# Side-chain edits in a minibinder against Mucilaginibacter TonB

The target is TonB from Mucilaginibacter, a member of a protein family that energizes transport across the bacterial outer membrane.

Target sequence: MMSEPIKNINLKFNCPVDWNSMEALADGRYCSHCHKKVYDLTNSKQDEFLKLLAENSNNICGRFRQEQMASKHPVLPGWKKWLSAAMVLIGINVFNNKAFAQGSPVKITHQNTKAKEPEIVVGGVGPASPMPEFPGGDAAFAAFLTKNIHYTKNMKNGRVIISFTVSAKGVLTDFKIERGVSPINDNAAINALKLSPKWTPGKLNGKPVDVKYMIPVNFQK

The site is mainly a β-strand surface, where the target's Ile161, Tyr213 and Met214 lie near its basic Arg159, Arg179 and Lys212, with Met131 on a neighboring loop. The binder is a helical, 90-residue minibinder.

Starting sequence: STPIERLIAEFVRQDPRLKQLAPLPTPEDVDAAERDPEARRNFLEDVRVALRFAKENGFFEQAARMLQALARLMNARLARGVLRVIEESR

Structure prediction before any mutation:
């Protein structure tokens, strides 16, 4: 699909530090308050954003335009909508919108005066919610591993720690031995994971995302 | 459920990223590490691997906070080891 703009962002928190006061980096700025790099995503596309999220465990701080944020329009009760239609449509909504002086060109279209220049927000995005899930849950995953990891005479006792990515499509990729026991043990664990059915992927802002996982595989006689 | 299991579940409820470190320490892992020097060494290396993974993936402080809380449920020797690994991994 063609790349689309970033939209419908829900920040976990807003950063109180002014962007211009942060120390400049080659690809963003460093927030000394949050001790994190802040990426400038005001002009980035959705696919670039998702890649950046995947590289950072779906947990980044970013600089965004207000238009990229999820809408926060309250829903008025039915009779209050009628009131708004009759009088307040001219440009006043004391609950959610800026009031307009409607004897003048200040109008309903002035609802978001902050849009003269794109208003900027800085804050944290992530983590994924929900996280990825093996079909049938954690107990089924444990049973799957037990069934597909075959202990042989040439293996050593020990714990292999493996990381991998559960892709946005639910496929396991990018296997890495974080702590091995032996090549035979390590390969047996990886080969078992390659037999995995698709997982339910993790989501962020309602969209599937890649999520990294780390598991131990115990080899004991 | 044990106090270790309840504490981990509470941290995971607050920050689901901690589920990326699966499985988290079990009561049996802690018990073995409290009693056996080799099991303790292996446990501390697993903690180090987990913290490196958390750091590389942007949730080090959350993982460290959980491990600090877990250390309060450990004997003094193991707790000191865990706290040392946390500081070394920063």
């Amino acid at each position: 699909m063609m790349s689309e703009p970033i939209k419908n962002i829900n920040l976990k928190f807003n950063c109180p530090v002014d962007w211009n006061s942060m120390e400049a980096l080659a690809d963003g700025r460093y927030c000394s308050h949050c001790h994190k790099k802040v990426y400038d995503l005001t002009n980035s596309k959705q696919d670039e954003f998702l890649k950046l999220l995947a590289e950072n465990s779906n947990n980044i701080c970013g600089r965004f335009r207000q238009e990229q944020m999820a809408s926060k329009h309250p829903v008025l009760p039915g009779w209050k909508k009628w009131l708004s239609a009759a009088m307040v449509l001219i440009g006043i909504n004391v609950f959610n919108n800026k009031a307009f002086a409607q004897g003048s060109p200040v109008k309903i279209t002035h609802q978001n005066t902050k849009a003269k220049e794109p208003e900027i927000v800085v804050g944290g995005v992530g983590p994924a919610s929900p996280m990825p899930e093996f079909p049938g849950g954690d107990a089924a995953f444990a049973a799957f591993l037990t069934k597909n990891i075959h202990y042989t005479k040439n293996m050593k006792n020990g714990r292999v720690i493996i990381s991998f990515t559960v892709s946005a499509k639910g496929v396991l990729t990018d296997f890495k031995i974080e702590r091995g026991v032996s090549p035979i043990n390590d390969n047996a664990a990886i080969n078992a994971l390659k037999l995995s059915p698709k997982w339910t992927p993790g989501k962020l802002n309602g969209k599937p995302v890649d999520v990294k996982y780390m598991i131990p595989v115990n080899f004991q006689k | 459920s044990t106090p270790i299991e309840r504490l981990i579940a509470e941290f995971v409820r607050q920050d689901p990223r901690l589920k990326q470190l699966a499985p988290l320490p079990t009561p049996e892992d802690v018990d073995a590490a409290e009693r056996d020097p080799e099991a303790r060494r292996n446990f501390l290396e697993d903690v180090r691997v987990a913290l490196r993974f958390a750091k590389e993936n942007g949730f080090f402080e959350q993982a460290a906070r959980m491990l600090q809380a877990l250390a309060r449920l450990m004997n003094a020797r193991l707790a000191r080891g865990v706290l040392r690994v946390i500081e070394e991994s920063r």

All structures and binding effects described here are predictions, not measurements. Each design edits the current lead, initially the starting sequence, and is compared with it.

## 1. Q20E

The binder's Gln20, in helix 2, packs against the target's Met131, Val211 and Tyr213 and hydrogen-bonds to the target backbone. Q20E is predicted to be highly damaging. No reliable complex emerges, possibly because a carboxylate is costly to bury among these largely nonpolar neighbors.

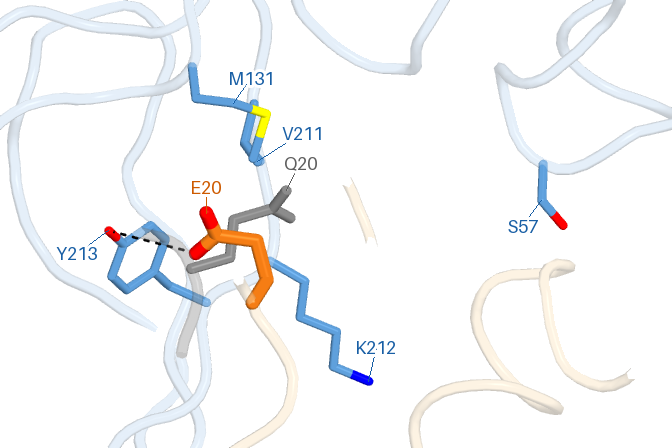
Q20E beside target Met131, Val211, Lys212 and Tyr213, with the old side chain gray, the new one orange and target residues blue. Here and below, any dashes link polar atoms that lie close in one sampled model; the discussion ignores those that don't recur across predictions.

## 2. L21F

Leu21, in binder helix 2, only grazes the target's Met214. Phenylalanine here is expected to help greatly, and this design becomes the current lead. Phe21 makes no steady target contact, but the binder shifts: its Arg17 leaves target Asn59 and gains Met131, and its Asn57 meets target Lys212. The benefit may therefore be indirect, through how the helix is seated.

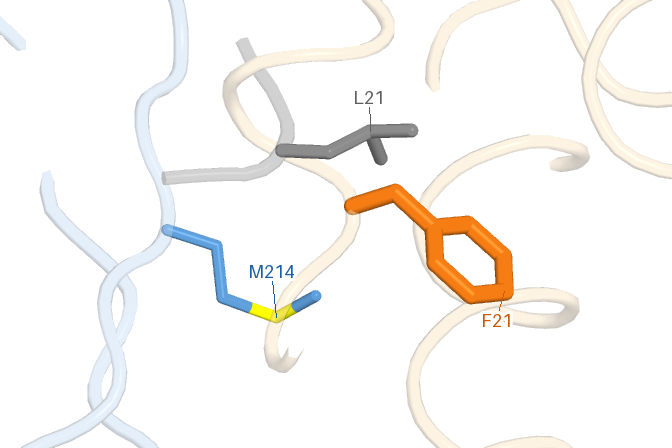
L21F with target Met214.

## 3. Q20V/P23Y

In the current lead's helix 2, Gln20 packs on and hydrogen-bonds to target Tyr213, while Pro23 rests against target Arg159 and Pro216. The pair of edits is expected to hurt. Val20 touches Met214 instead, Tyr23 keeps only Pro216, and the shifted binder loses the hydrogen bond from its Asn42 to target Arg179. Neither edit can be blamed alone.

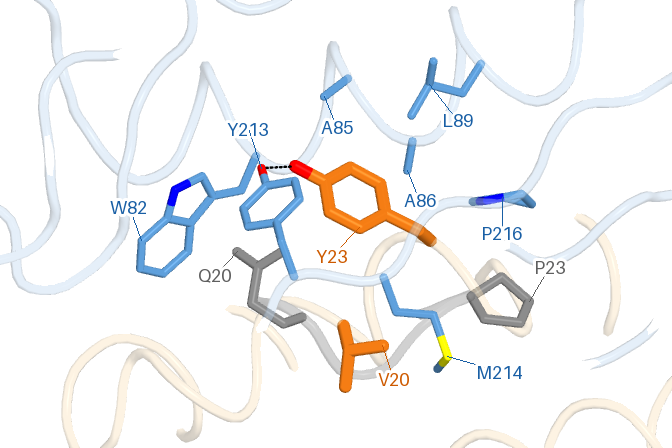
Q20V/P23Y near target Tyr213, Met214 and Pro216, with the old binder overlaid on the new pose.

## 4. Q20M

This edit replaces binder Gln20, the partner of target Tyr213, with methionine. It is predicted to be tolerated, with no clear gain, and is not carried forward. In a shifted pose, Met20 packs on target Met131 and Tyr213, so nonpolar contact plausibly compensates for the lost hydrogen bond.

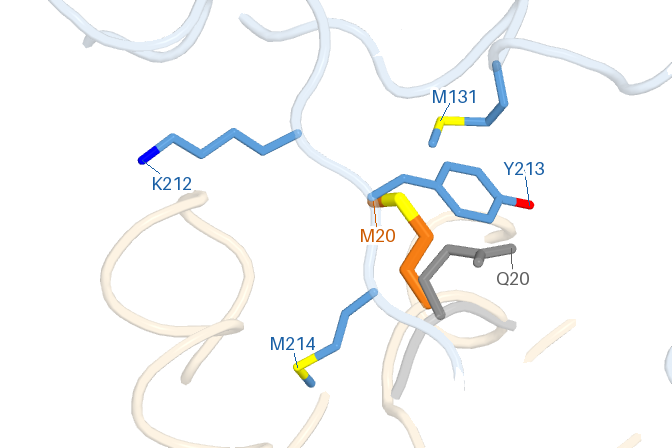
Q20M near target Met131 and Tyr213, with the old binder overlaid on the new pose.

## 5. A22V

Ala22, in binder helix 2, lies against target Met214, Ile215 and Pro216. The change to valine is predicted to be damaging. Val22 touches the same residues while the pose shifts, so the contacts offer no explanation, though β-branched side chains generally suit helices less well than alanine.

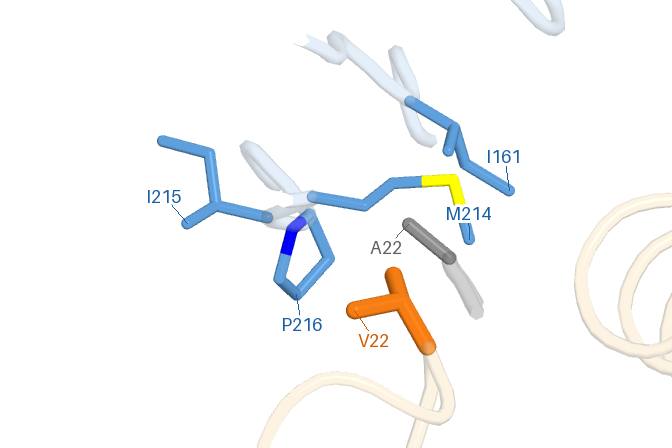
A22V beside target Met214, Ile215 and Pro216.

## 6. R17E

The binder's Arg17, also in helix 2, packs on target Met131. Reversing its charge is expected to hurt badly. The binder moves, and Glu17 merely brushes target Pro127 and Met131. Arginine's longer side chain probably covers this loop better, although charge may also matter.

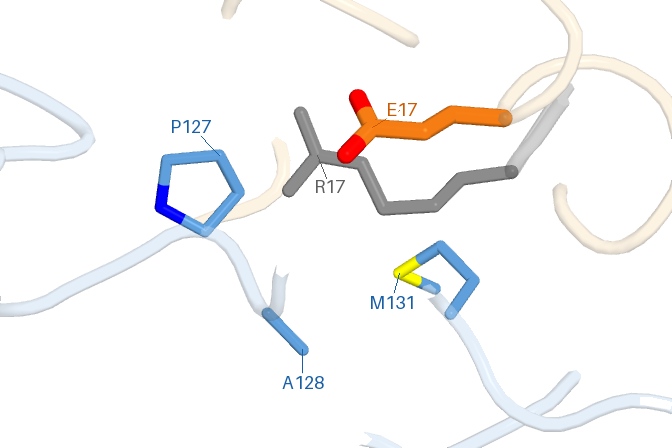
R17E near target Pro127, Ala128 and Met131, with the old binder overlaid on the new pose.

## 7. G58Y

Gly58 sits in a binder loop, in faint contact with target Ser57. Tyrosine at this position is expected to hurt. The ring reaches target Lys36 and Asn59 as the pose shifts, but the loop may need a backbone shape that glycine adopts more easily.

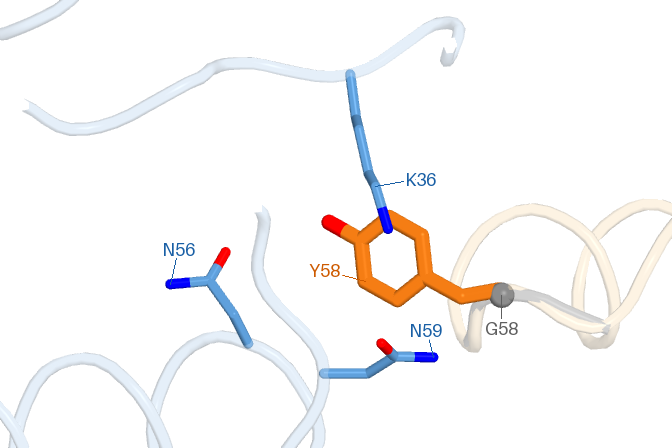
G58Y near target Lys36, Asn56 and Asn59, with the old binder overlaid on the new pose.

## 8. Q14L/E45R

Gln14, in binder helix 1, has no steady target partner, and Glu45, in helix 4, lightly touches target Arg179. Together the edits are predicted to be damaging. Leu14 gains no lasting contact, Arg45 packs against the like-charged Arg179, and binder Asn42 loses its hydrogen bond to that arginine. Repulsion is a plausible cause, but E45R is not tested alone.

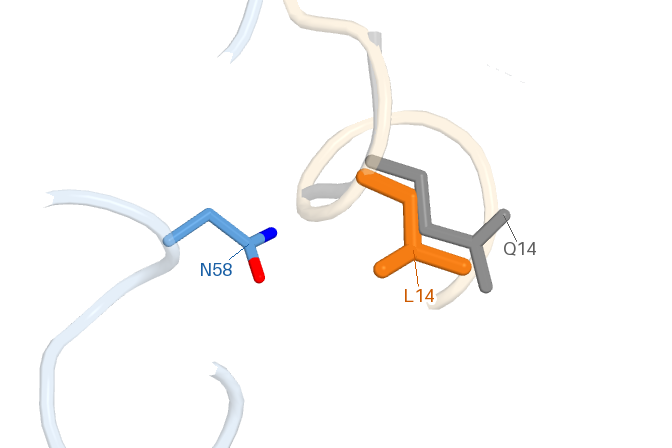
Q14L near target Asn58, with the old binder overlaid on the new pose.

## 9. G58W

Tryptophan now replaces binder Gly58, which scarcely reaches target Ser57. The prediction is that this edit is damaging. Trp58 packs on target Phe13, Lys36, Cys61 and Gly124 and hydrogen-bonds to Asn59, but binder Asn57 leaves target Lys212. As with tyrosine, new contacts apparently fail to repay the disturbance to the loop and pose.

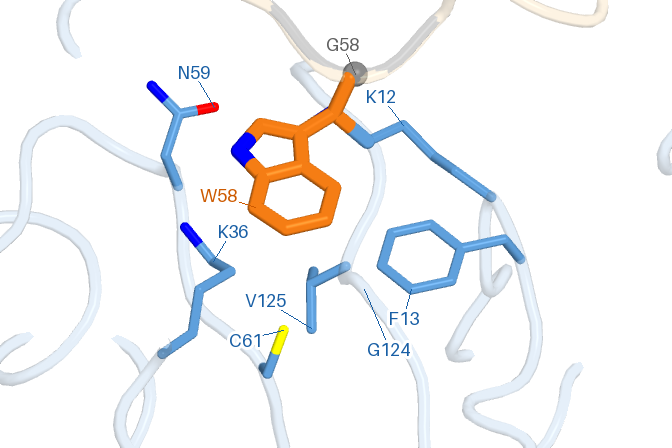
G58W among target Phe13, Lys36, Asn59, Cys61 and Gly124, with the old binder overlaid on the new pose.

## 10. P23I/D29Y

Binder Pro23 contacts target Arg159 and Pro216, and Asp29, in helix 3, forms a salt bridge with Arg159. This combination is expected to hurt severely. The binder adopts a different pose, with Ile23 on target Ile161, Met214 and Pro216, and Tyr29 hardly touching Arg159. Losing the salt bridge, the proline's rigidity or both could be responsible.

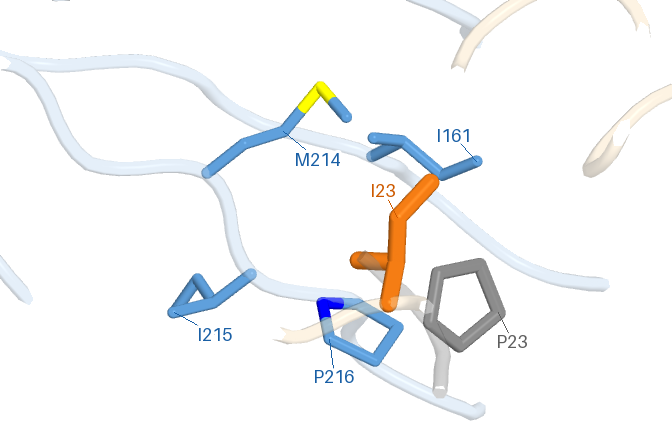
P23I beside target Ile161, Met214 and Pro216, with the old binder overlaid on the new pose.

## 11. N57S

Asn57, at the end of binder helix 4, leans on target Lys212. Shortening it is expected to hurt. In the shifted pose, the binder's Ser57 has no steady partner, which suggests that serine is too small to reach the lysine.

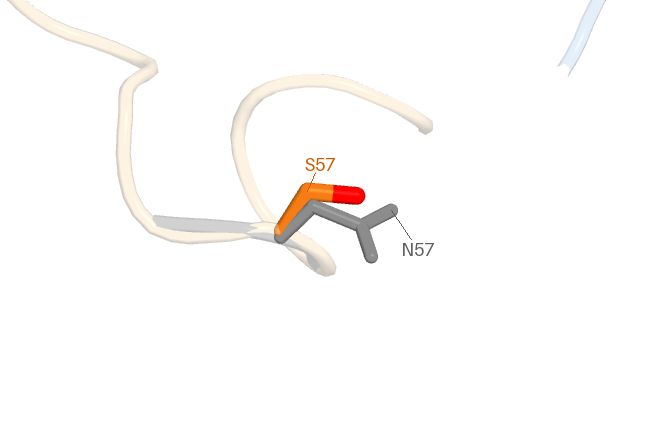
N57S, with the old binder overlaid on the new pose and no target residue close enough to draw.

## 12. K19L/D46A

Lys19, in binder helix 2, pairs with target Asp138. Asp46, in helix 4, forms salt bridges with target Arg159 and Arg179 and packs on Ile161. Replacing both is predicted to be very damaging. No dependable pose is found, probably because these charge pairs help hold the binder in place, though their contributions are not separated here.

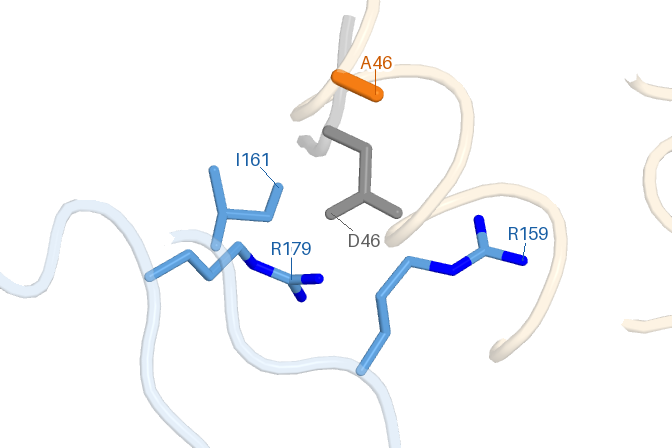
D46A near target Arg159, Ile161 and Arg179, with the variant overlaid on the earlier pose.

## 13. R52Y/Q62M

Arg52, in binder helix 4, forms a salt bridge with target Glu178, whereas Gln62, in helix 5, makes no steady target contact. The double edit is expected to hurt greatly. The binder cannot be placed with confidence. Loss of the Glu178 pairing is the simplest explanation, but an effect of Met62 cannot be excluded.

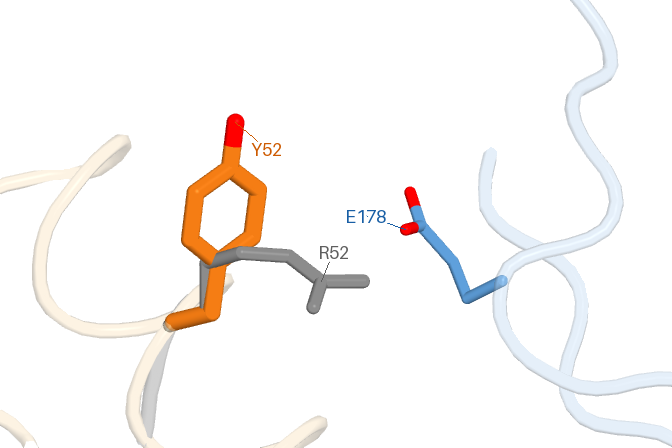
R52Y near target Glu178, with the variant overlaid on the earlier pose.

## 14. Q20M/E56R

Binder Gln20 hydrogen-bonds to target Tyr213, and Glu56, in helix 4, lacks a steady partner. These edits are predicted to be advantageous, and both enter the current lead. Met20 packs on target Met131 and Tyr213, while Arg56 forms a salt bridge with target Glu178 despite the nearby positive Lys176. Because Q20M alone is neutral, the gain probably comes from E56R, perhaps in combination with the methionine.

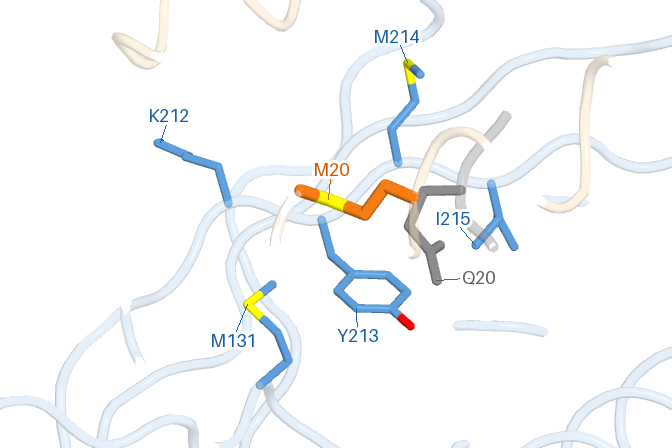
Q20M beside target Met131, Lys212, Tyr213 and Met214.

## 15. F53V

Phe53, in binder helix 4, rests on target Ser163, Lys212, Tyr213 and Met214. For valine, the predicted effect is strongly damaging. No credible complex remains, likely because the small side chain cannot cover the strand surface that the ring spans.

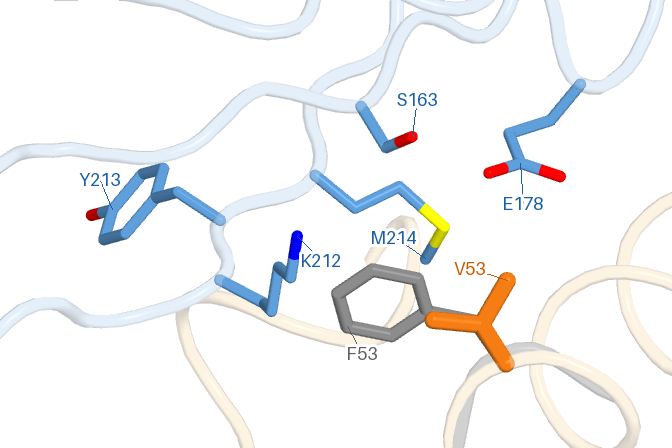
F53V near target Ser163, Lys212, Tyr213 and Met214, with the variant overlaid on the earlier pose.

## 16. D46L

Binder Asp46 bridges target Arg159 and Arg179 beside Ile161, and is here the only residue changed. Leucine is expected to hurt substantially. The pose again becomes uncertain, as in the design containing D46A. Leucine is similar to aspartate in size, so the missing negative charge is the likely cause.

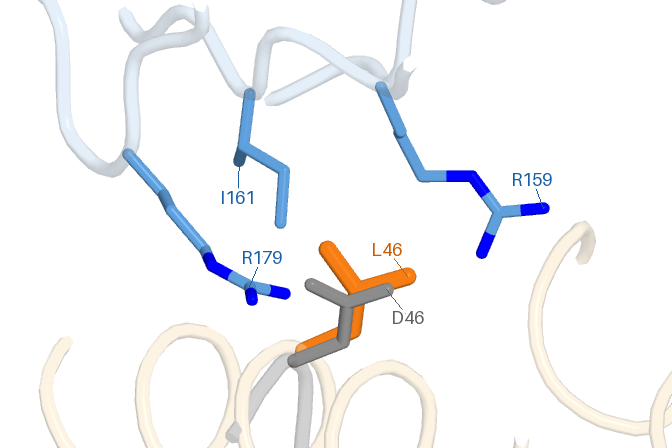
D46L near target Arg159, Ile161 and Arg179, with the variant overlaid on the earlier pose.

## 17. P25L

Pro25, in binder helix 2, has no steady contact with the target. Changing it to leucine is expected to help, and the edit is kept. Leu25 has no steady partner either, so its contacts do not explain the gain, which might reflect a more accommodating backbone.

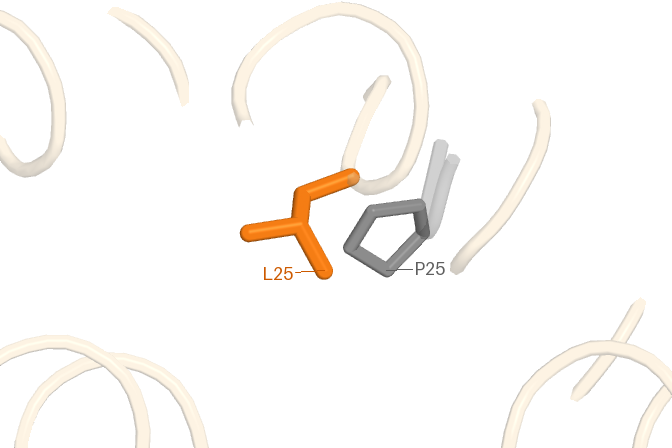
P25L, with no target residue close enough to draw.

## What the target asks of a binder

The best design overall carries Q20M/L21F/P25L/E56R. Its modelled interface is confident, and it is predicted to bind far better than the starting design.

Final sequence: STPIERLIAEFVRQDPRLKMFAPLLTPEDVDAAERDPEARRNFLEDVRVALRFAKRNGFFEQAARMLQALARLMNARLARGVLRVIEESR

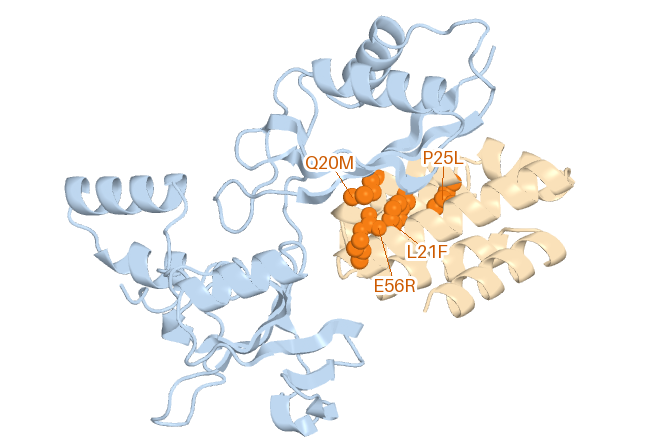
The whole final complex, with the target pale blue, the binder pale orange and side chains that differ from the start as orange spheres.

On binder helix 4, the predictions favor an acidic Asp46 between target Arg159 and Arg179, a large aromatic Phe53 over target Tyr213 and Met214, and Arg56 facing target Glu178. Asn57 is preferred to serine beside target Lys212. The salt bridges made by binder Lys19, Asp29 and Arg52 also seem worth keeping, although each is tested only alongside another edit.

On helix 2, they favor a long Arg17 against the target's Met131 loop and an uncharged methionine or glutamine at position 20 against target Tyr213. Phe21, which touches target Met214 in the final model, and Leu25 appear to help indirectly.

The predictions disfavor glutamate at binder positions 17 and 20, valine at 22 and 53, bulky aromatics in place of Gly58, removal of the charge at 46 and, less certainly, a positive charge at 45 beside target Arg179.